A binder to this site must cover exposed hydrocarbon, spread over helices and a loop, while accommodating the hydroxyls, charges and backbone groups scattered through it. Burying the former is favorable, but any polar group that loses its water needs a new partner. The target is a Treponema transcriptional regulator with an XRE-family helix-turn-helix domain, and the binder is a 93-residue helical miniprotein. All structures here are computed, so every effect on binding is a prediction.

Target sequence: MPINNAVAETLRELRQKKGVSQEKFADAIDSHQVYISEIENGKKIPSLTTLYKAAHYFDLSLSEFTALIEKKI

Starting binder: MLSEEERRERREEFEERRFRYYFSKLREFLDRADAATTTTTTAADLAAIIRRLYNDFASTFREFDRENPDATDTDDFDADFLELLRMIYPALA

Modelled complex:
């Protein structure tokens, strides 16, 4: 699986498990809903700081979050 | 001659390959940082370890970009990585 799709699936799964919309999630990490949508559709690769903020929002270390992504590659 | 669509596809393929490379290096960095830190590691020791690791990784990012023909974009992965490290390890100066 391409890494952008692995990121997309991981992010969508964690967000849906927490029960939050893309807009609420984006606001929580000081991002934009359109950007989160593009990431979750595999159209964009997130910045490293976005990955860190997302991990933190889901109560994961960056190491744990990136390990979940790596499992899908 | 490449069309605009062909140039866009080539850039997307390069960006994905570059991100895979940087992603693997990020995970290697986190593993090495984790292995280098123990319950006895001081904040000063940690900052020194992270600075040394950063210097090693910064050179590899520049080499990757130099060796790739599509490395002409204005994005600065090194700046993104440094900002990330300052967020994780605030002891960095």
């Amino acid at each position: 699986m391409p890494i952008n799709n692995a990121v997309a699936e991981t992010l969508r799964e964690l967000r849906q498990k927490k029960g939050v919309s893309q807009e609420k999630f984006a606001d929580a990490i000081d991002s934009h809903q359109v950007y989160i949508s593009e990431i979750e559709n595999g159209k964009k690769i997130p910045s490293l700081t976005t990955l860190y903020k997302a991990a933190h929002y889901f109560d994961l270390s960056l190491s744990e979050f990136t390990a979940l992504i790596e499992k899908k590659i | 001659m490449l069309s605009e669509e062909e140039r866009r596809e080539r850039r997307e393929e390069f960006e994905e390959r570059r991100f895979r490379y940087y992603f693997s290096k990020l995970r290697e960095f986190l593993d090495r940082a984790d292995a280098a830190t123990t319950t006895t590691t001081t904040a000063a020791d940690l900052a020194a370890i992270i600075r040394r690791l950063y210097n090693d990784f910064a050179s590899t990012f520049r080499e990757f970009d130099r060796e790739n023909p599509d490395a002409t974009d204005t994005d600065d992965f090194d700046a993104d990585f440094l900002e990330l490290l300052r967020m994780i390890y605030p002891a960095l100066a």

Initially, the binder's first helix runs past target I3, I45 and the stretch from L62 to I73, while its third helix covers target L48, T49 and Y52. Every edit is to the binder, and each step is compared with the reference, the best design up to that point.

## Step 1: Positions 26 and 27

L26V+R27H, both in the first helix, scores below the starting design. Binder L26 rests on target L62, whereas the shorter valine only grazes L48 and L62. Binder R27 lies along target T66 and A67, donates hydrogen bonds to T66 and the S63 backbone, and forms a salt bridge with E70. Histidine keeps the T66 bond and leans on L62 and S63, but loses the bridge. The binder also shifts on the target, and neither edit can be singled out.

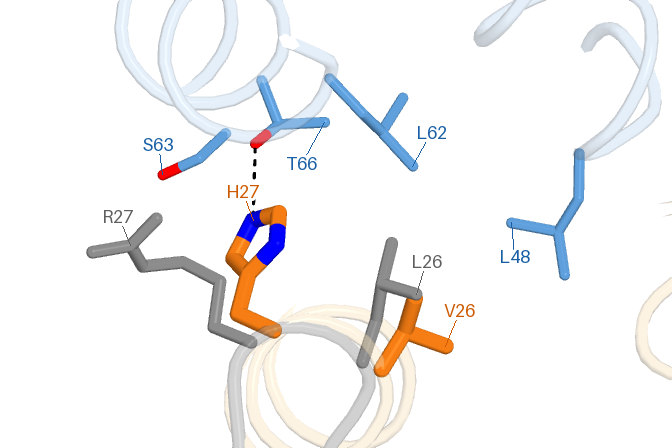
L26V+R27H beside target L48, L62, S63 and T66, with the old binder laid onto the new pose, old side chains gray, new ones orange and target residues blue. Throughout, dashed lines are the polar contacts of just the one model drawn; a bond that most other predictions lack is treated as absent in the text.

## Step 2: Positions 16 and 27

E16L+R27H scores about level with the reference, which stays in place. In the first helix, E16 touches target P2 and I3 and hydrogen-bonds to the I3 backbone; in a shifted pose, leucine meets target I73 instead. H27 again lacks the salt bridge. New nonpolar contact may offset that loss, although the movement makes this uncertain.

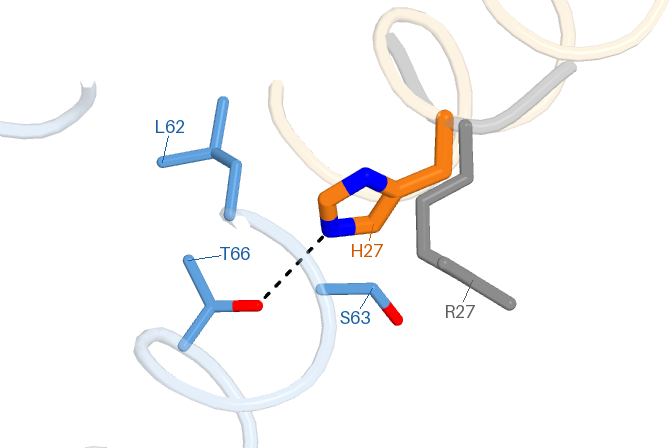
R27H near target L62, S63 and T66, with the old binder laid onto the new pose.

## Step 3: Position 87

With M87A, in the third helix, the design falls below the reference. The flexible methionine spans target T49, Y52 and K53, while alanine reaches only Y52. Binder D80 gains hydrogen bonds to target T49, but these apparently do not repay the lost coverage.

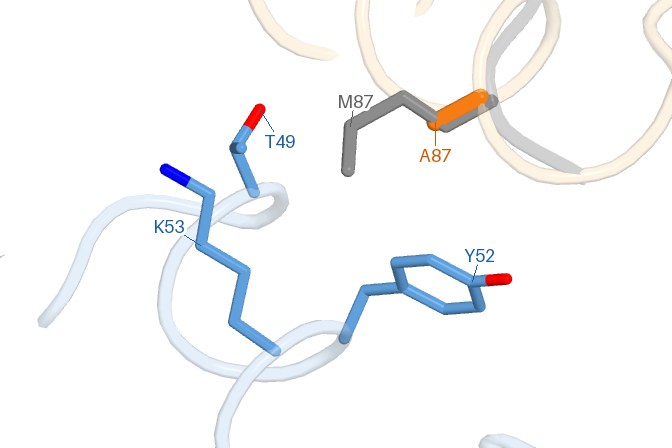
M87A with target T49, Y52 and K53.

## Step 4: Position 84

L84V scores above the reference and replaces it. Both side chains contact target L48 and Y52 from the third helix, but valine exchanges L62 for T49. Binder D80 gains hydrogen bonds to the side chain and backbone of target T49, and binder D34 gains one to target S63, while L26 slips off target L62. The compact valine may let the helices seat more favorably. The D80 bonds also appear in step 3, so they alone do not ensure a gain.

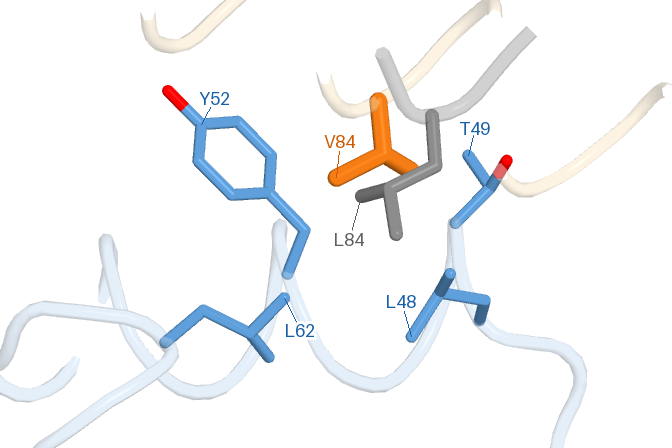
L84V among target L48, T49, Y52 and L62.

## Step 5: Positions 19, 30 and 83

F19L+L30P+E83K lands far below the reference. No reliable pose emerges, so the new contacts are unknown. In the reference, binder F19 covers target I3 and I45, L30 covers target L62 and S63, and E83 only brushes target T49. Proline lacks the amide hydrogen needed within a helix, making L30P a plausible cause, but the smaller side chain at 19 or the reversed charge at 83 could contribute.

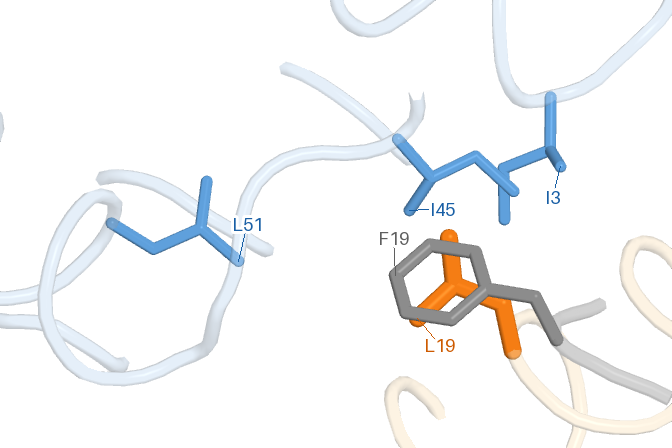
F19L with target I3, I45 and L51.

## Step 6: Positions 27 and 84

R27N+V84A scores far below the reference. The model cannot place this binder with confidence. Asparagine is neutral and cannot reproduce arginine's salt bridge to target E70, and alanine offers less surface than valine to target L48, T49 and Y52. Both contacting helices are probably weakened, in unknown proportions.

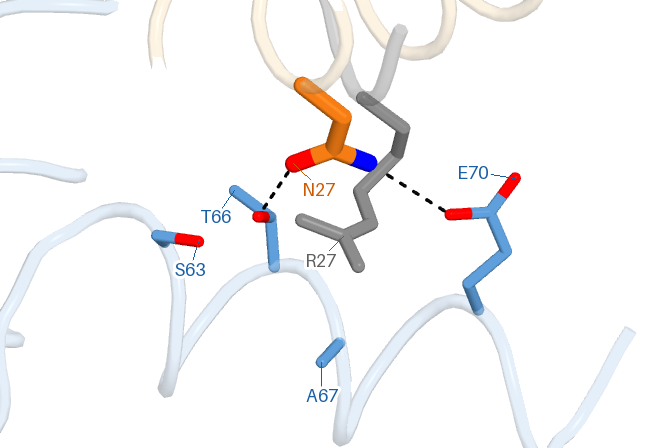
R27N near target S63, T66, A67 and E70.

## Step 7: Position 12

E12W lifts the design above the reference and is carried forward. The glutamate, early in the first helix, has no persistent contact with the target. Tryptophan lies against target N4 and the loop residues K43, K44 and I45. Its broad indole ring suits isoleucine and the hydrocarbon stems of lysines, so the gain probably comes from burying additional surface.

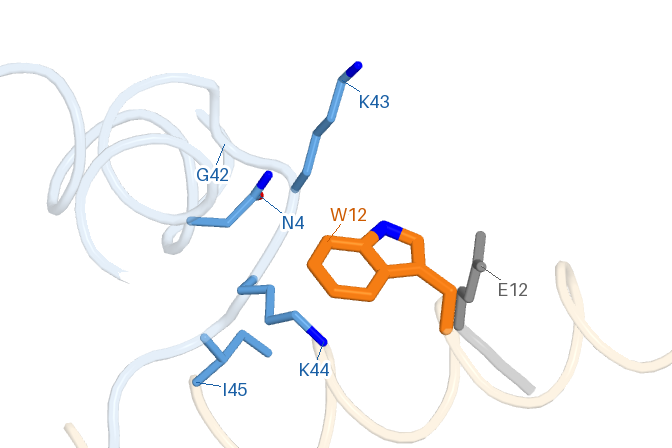
E12W beside target N4 and the loop from G42 to I45.

## Step 8: Positions 20, 31 and 83

R20A+D31S+E83R scores above the reference, and all three edits are retained. In the first helix, A20 keeps arginine's contact with target I3 but gives up a hydrogen bond to the M1 backbone. Position 31 makes no lasting contact either way, and position 83 still only skims target T49. Nearby, binder E16 gains a hydrogen bond to target N4, and F19 reaches target P46. A smaller residue at 20 may let the helix settle, but the contacts do not reveal which edit helps.

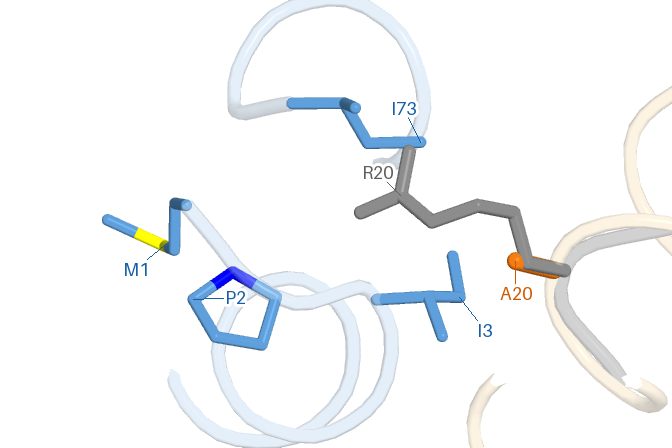
R20A with target M1, P2, I3 and I73.

## Step 9: Position 27

R27H alone drops the design far below the reference. Histidine still hydrogen-bonds to target T66 and touches A67 and E70, but the salt bridge and the bond to the S63 backbone disappear. Shorter and mostly neutral, it seems unable to link these groups as arginine does. The milder outcomes in steps 1 and 2 involve other edits and shifted poses, which may mask the cost.

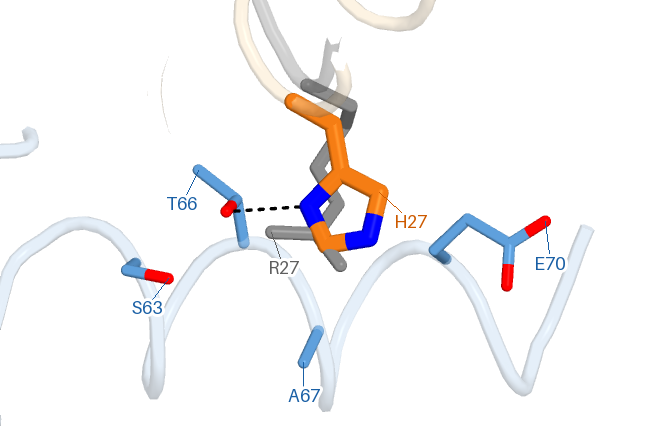
R27H facing target S63, T66, A67 and E70.

## Step 10: Positions 26, 34 and 88

For L26H+D34E+I88L, the design scores far below the reference. Its pose is too uncertain to assign contacts. Beforehand, binder L26 lightly touches target L48 and T66, D34 hydrogen-bonds to target S63, and I88 sits against target Y52 and L62. A polar ring at 26, a longer acid at 34 or altered branching at 88 could each disturb the fit.

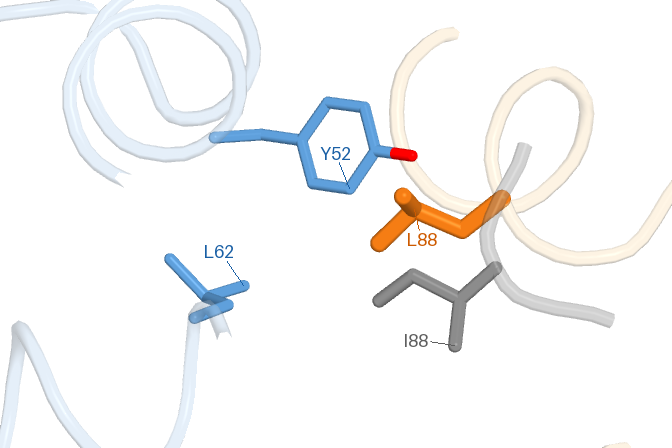
I88L near target Y52 and L62, with the variant laid onto the earlier design's pose.

## Step 11: Position 23

F23L scores below the reference. From the middle of the first helix, phenylalanine contacts target I3, T66, I69, E70 and I73, whereas leucine retains only T66. Other binder residues pick up nonpolar contacts, but D34 loses its bond to target S63. Leucine appears too small to span this broad patch.

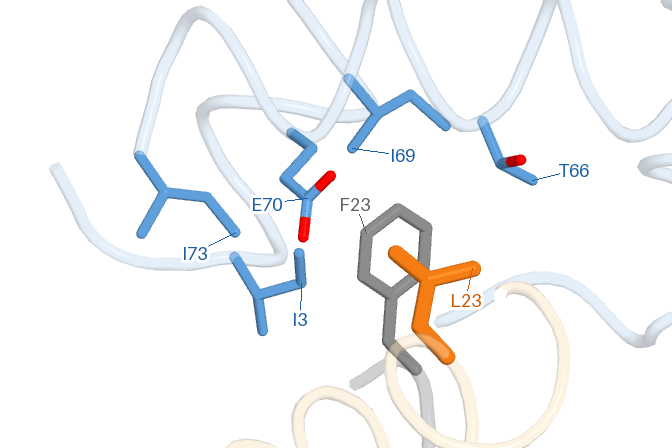
F23L against target I3, T66, I69, E70 and I73.

## Step 12: Positions 16 and 19

E16L+F19Y scores above the reference and takes its place. L16 gives up glutamate's hydrogen bond to target N4, but still touches it and adds I45. Y19 keeps the ring against target I3 and I45, loses contact with V7, and hydrogen-bonds to the P46 backbone. Binder D80 also gains contact with target S47. Both edits make chemical sense, one covering hydrocarbon and the other satisfying a loop carbonyl, but their contributions are not separated.

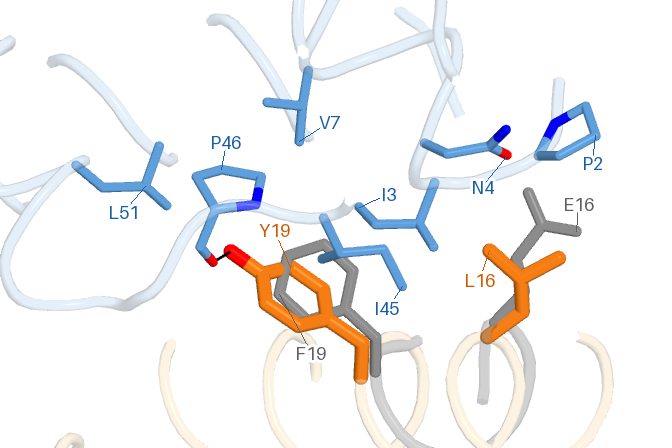
E16L+F19Y among target residues including I3, N4, I45 and P46.

## Step 13: Positions 23 and 30

F23L+L30F comes in below the reference. L23 now touches only target I3, while F30 meets the same target residues as leucine, L62 and S63. Binder R27 loses its hydrogen bonds to target S63 and T66. The result agrees with step 11: a ring at 30 does not make up for the one removed at 23, though its own effect is unresolved.

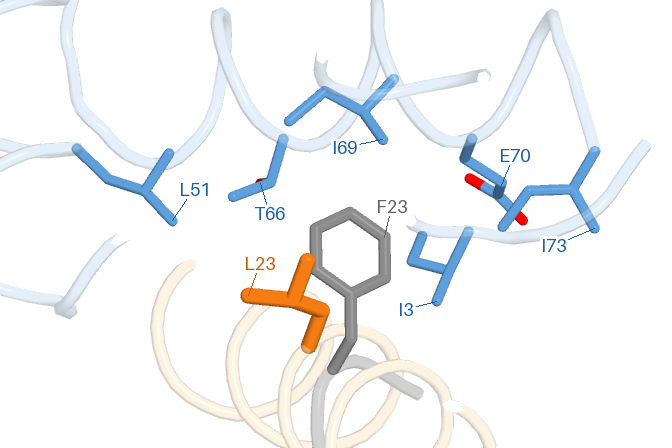
F23L with target I3, L51, T66, I69, E70 and I73.

## Step 14: Positions 27 and 60

R27H+T60S falls far below the reference. Position 60, in the second helix, has no steady target contact as threonine or serine. H27 again forfeits the salt bridge to target E70 and the bond to the S63 backbone, and binder L16, L26 and D80 each lose contact elsewhere. Given step 9, histidine is the likelier cause.

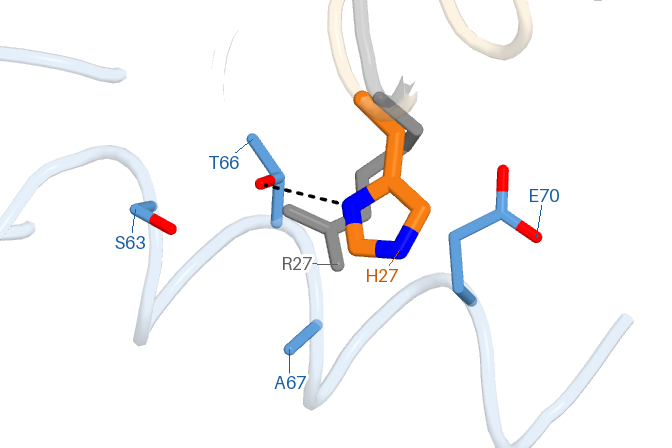
R27H beside target S63, T66, A67 and E70.

## Step 15: Positions 24 and 27

S24R+R27H scores far below the reference. The new arginine sits about a helical turn from position 27 but, like the serine, never steadily engages the target. H27 loses the same interactions as before, and a new hydrogen bond from binder R83 to target T49 brings no rescue. A nearby positive charge apparently cannot replace one that reaches target E70.

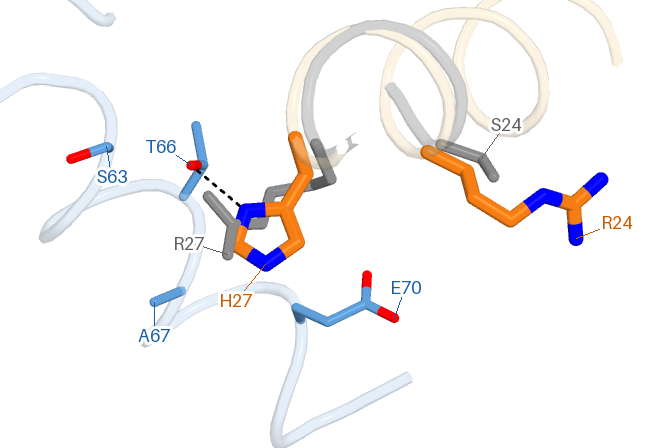
S24R+R27H near target S63, T66, A67 and E70.

## Step 16: Position 27

R27H by itself leaves the design far below the current reference. Histidine keeps the hydrogen bond to target T66, without the S63 bond or the E70 salt bridge, and binder R83 again bonds to target T49. This edit is thus sufficient for a large predicted loss like those in steps 14 and 15.

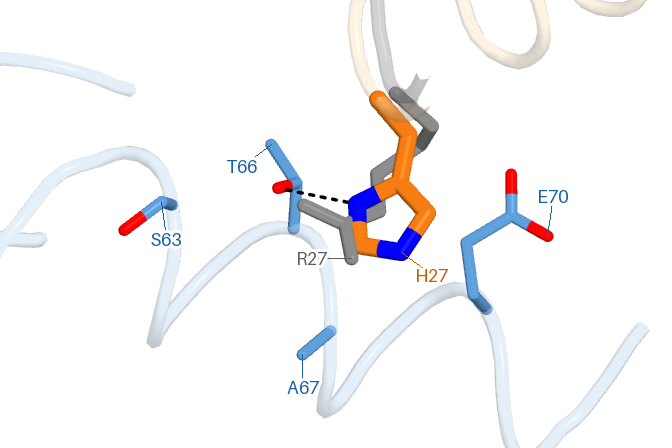
R27H alongside target S63, T66, A67 and E70.

## What the target asks of a binder

The best design is that of step 12, which carries E12W+E16L+F19Y+R20A+D31S+E83R+L84V. It scores far above the start, and its interface is predicted with confidence.

Final binder: MLSEEERRERRWEFELRRYAYYFSKLREFLSRADAATTTTTTAADLAAIIRRLYNDFASTFREFDRENPDATDTDDFDADFLRVLRMIYPALA

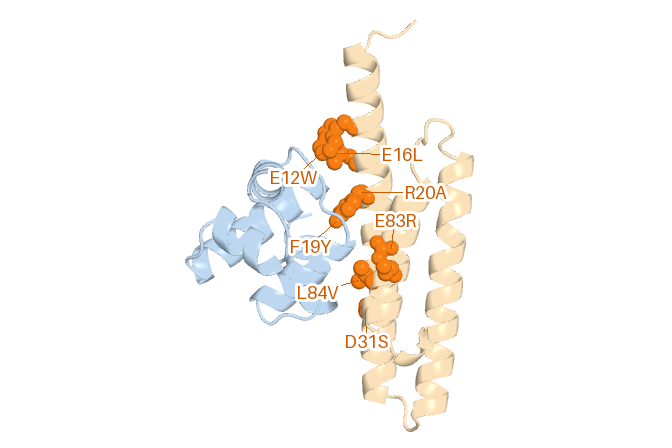
The final complex, with the target pale blue, the binder pale orange and side chains that differ from the start as orange spheres.

On the binder's first helix, the predictions favor a long, cationic hydrogen-bond donor at 27, with arginine linking target S63, T66 and E70. They favor a broad aromatic ring at 23, between target I3 and the T66 to I73 stretch, and tryptophan at 12 against the K43 to I45 loop. Leucine at 16 and tyrosine at 19 are favored as a pair, covering target I45 and bonding to the P46 backbone. Alanine at 20 is supported only together with S31 and R83.

On the third helix, the predictions prefer compact valine at 84, against target L48, T49 and Y52, and methionine over alanine at 87. Binder L26, L30, F81 and I88 complete the nonpolar cover over target L48, Y52 and L62, while D34 and D80 supply hydrogen bonds, though none of these is tested alone.

The clearest changes to avoid are histidine at 27, leucine at 23 and alanine at 87. Proline within the first helix and a polar ring at 26 are also suspect, on the weaker evidence of combined edits.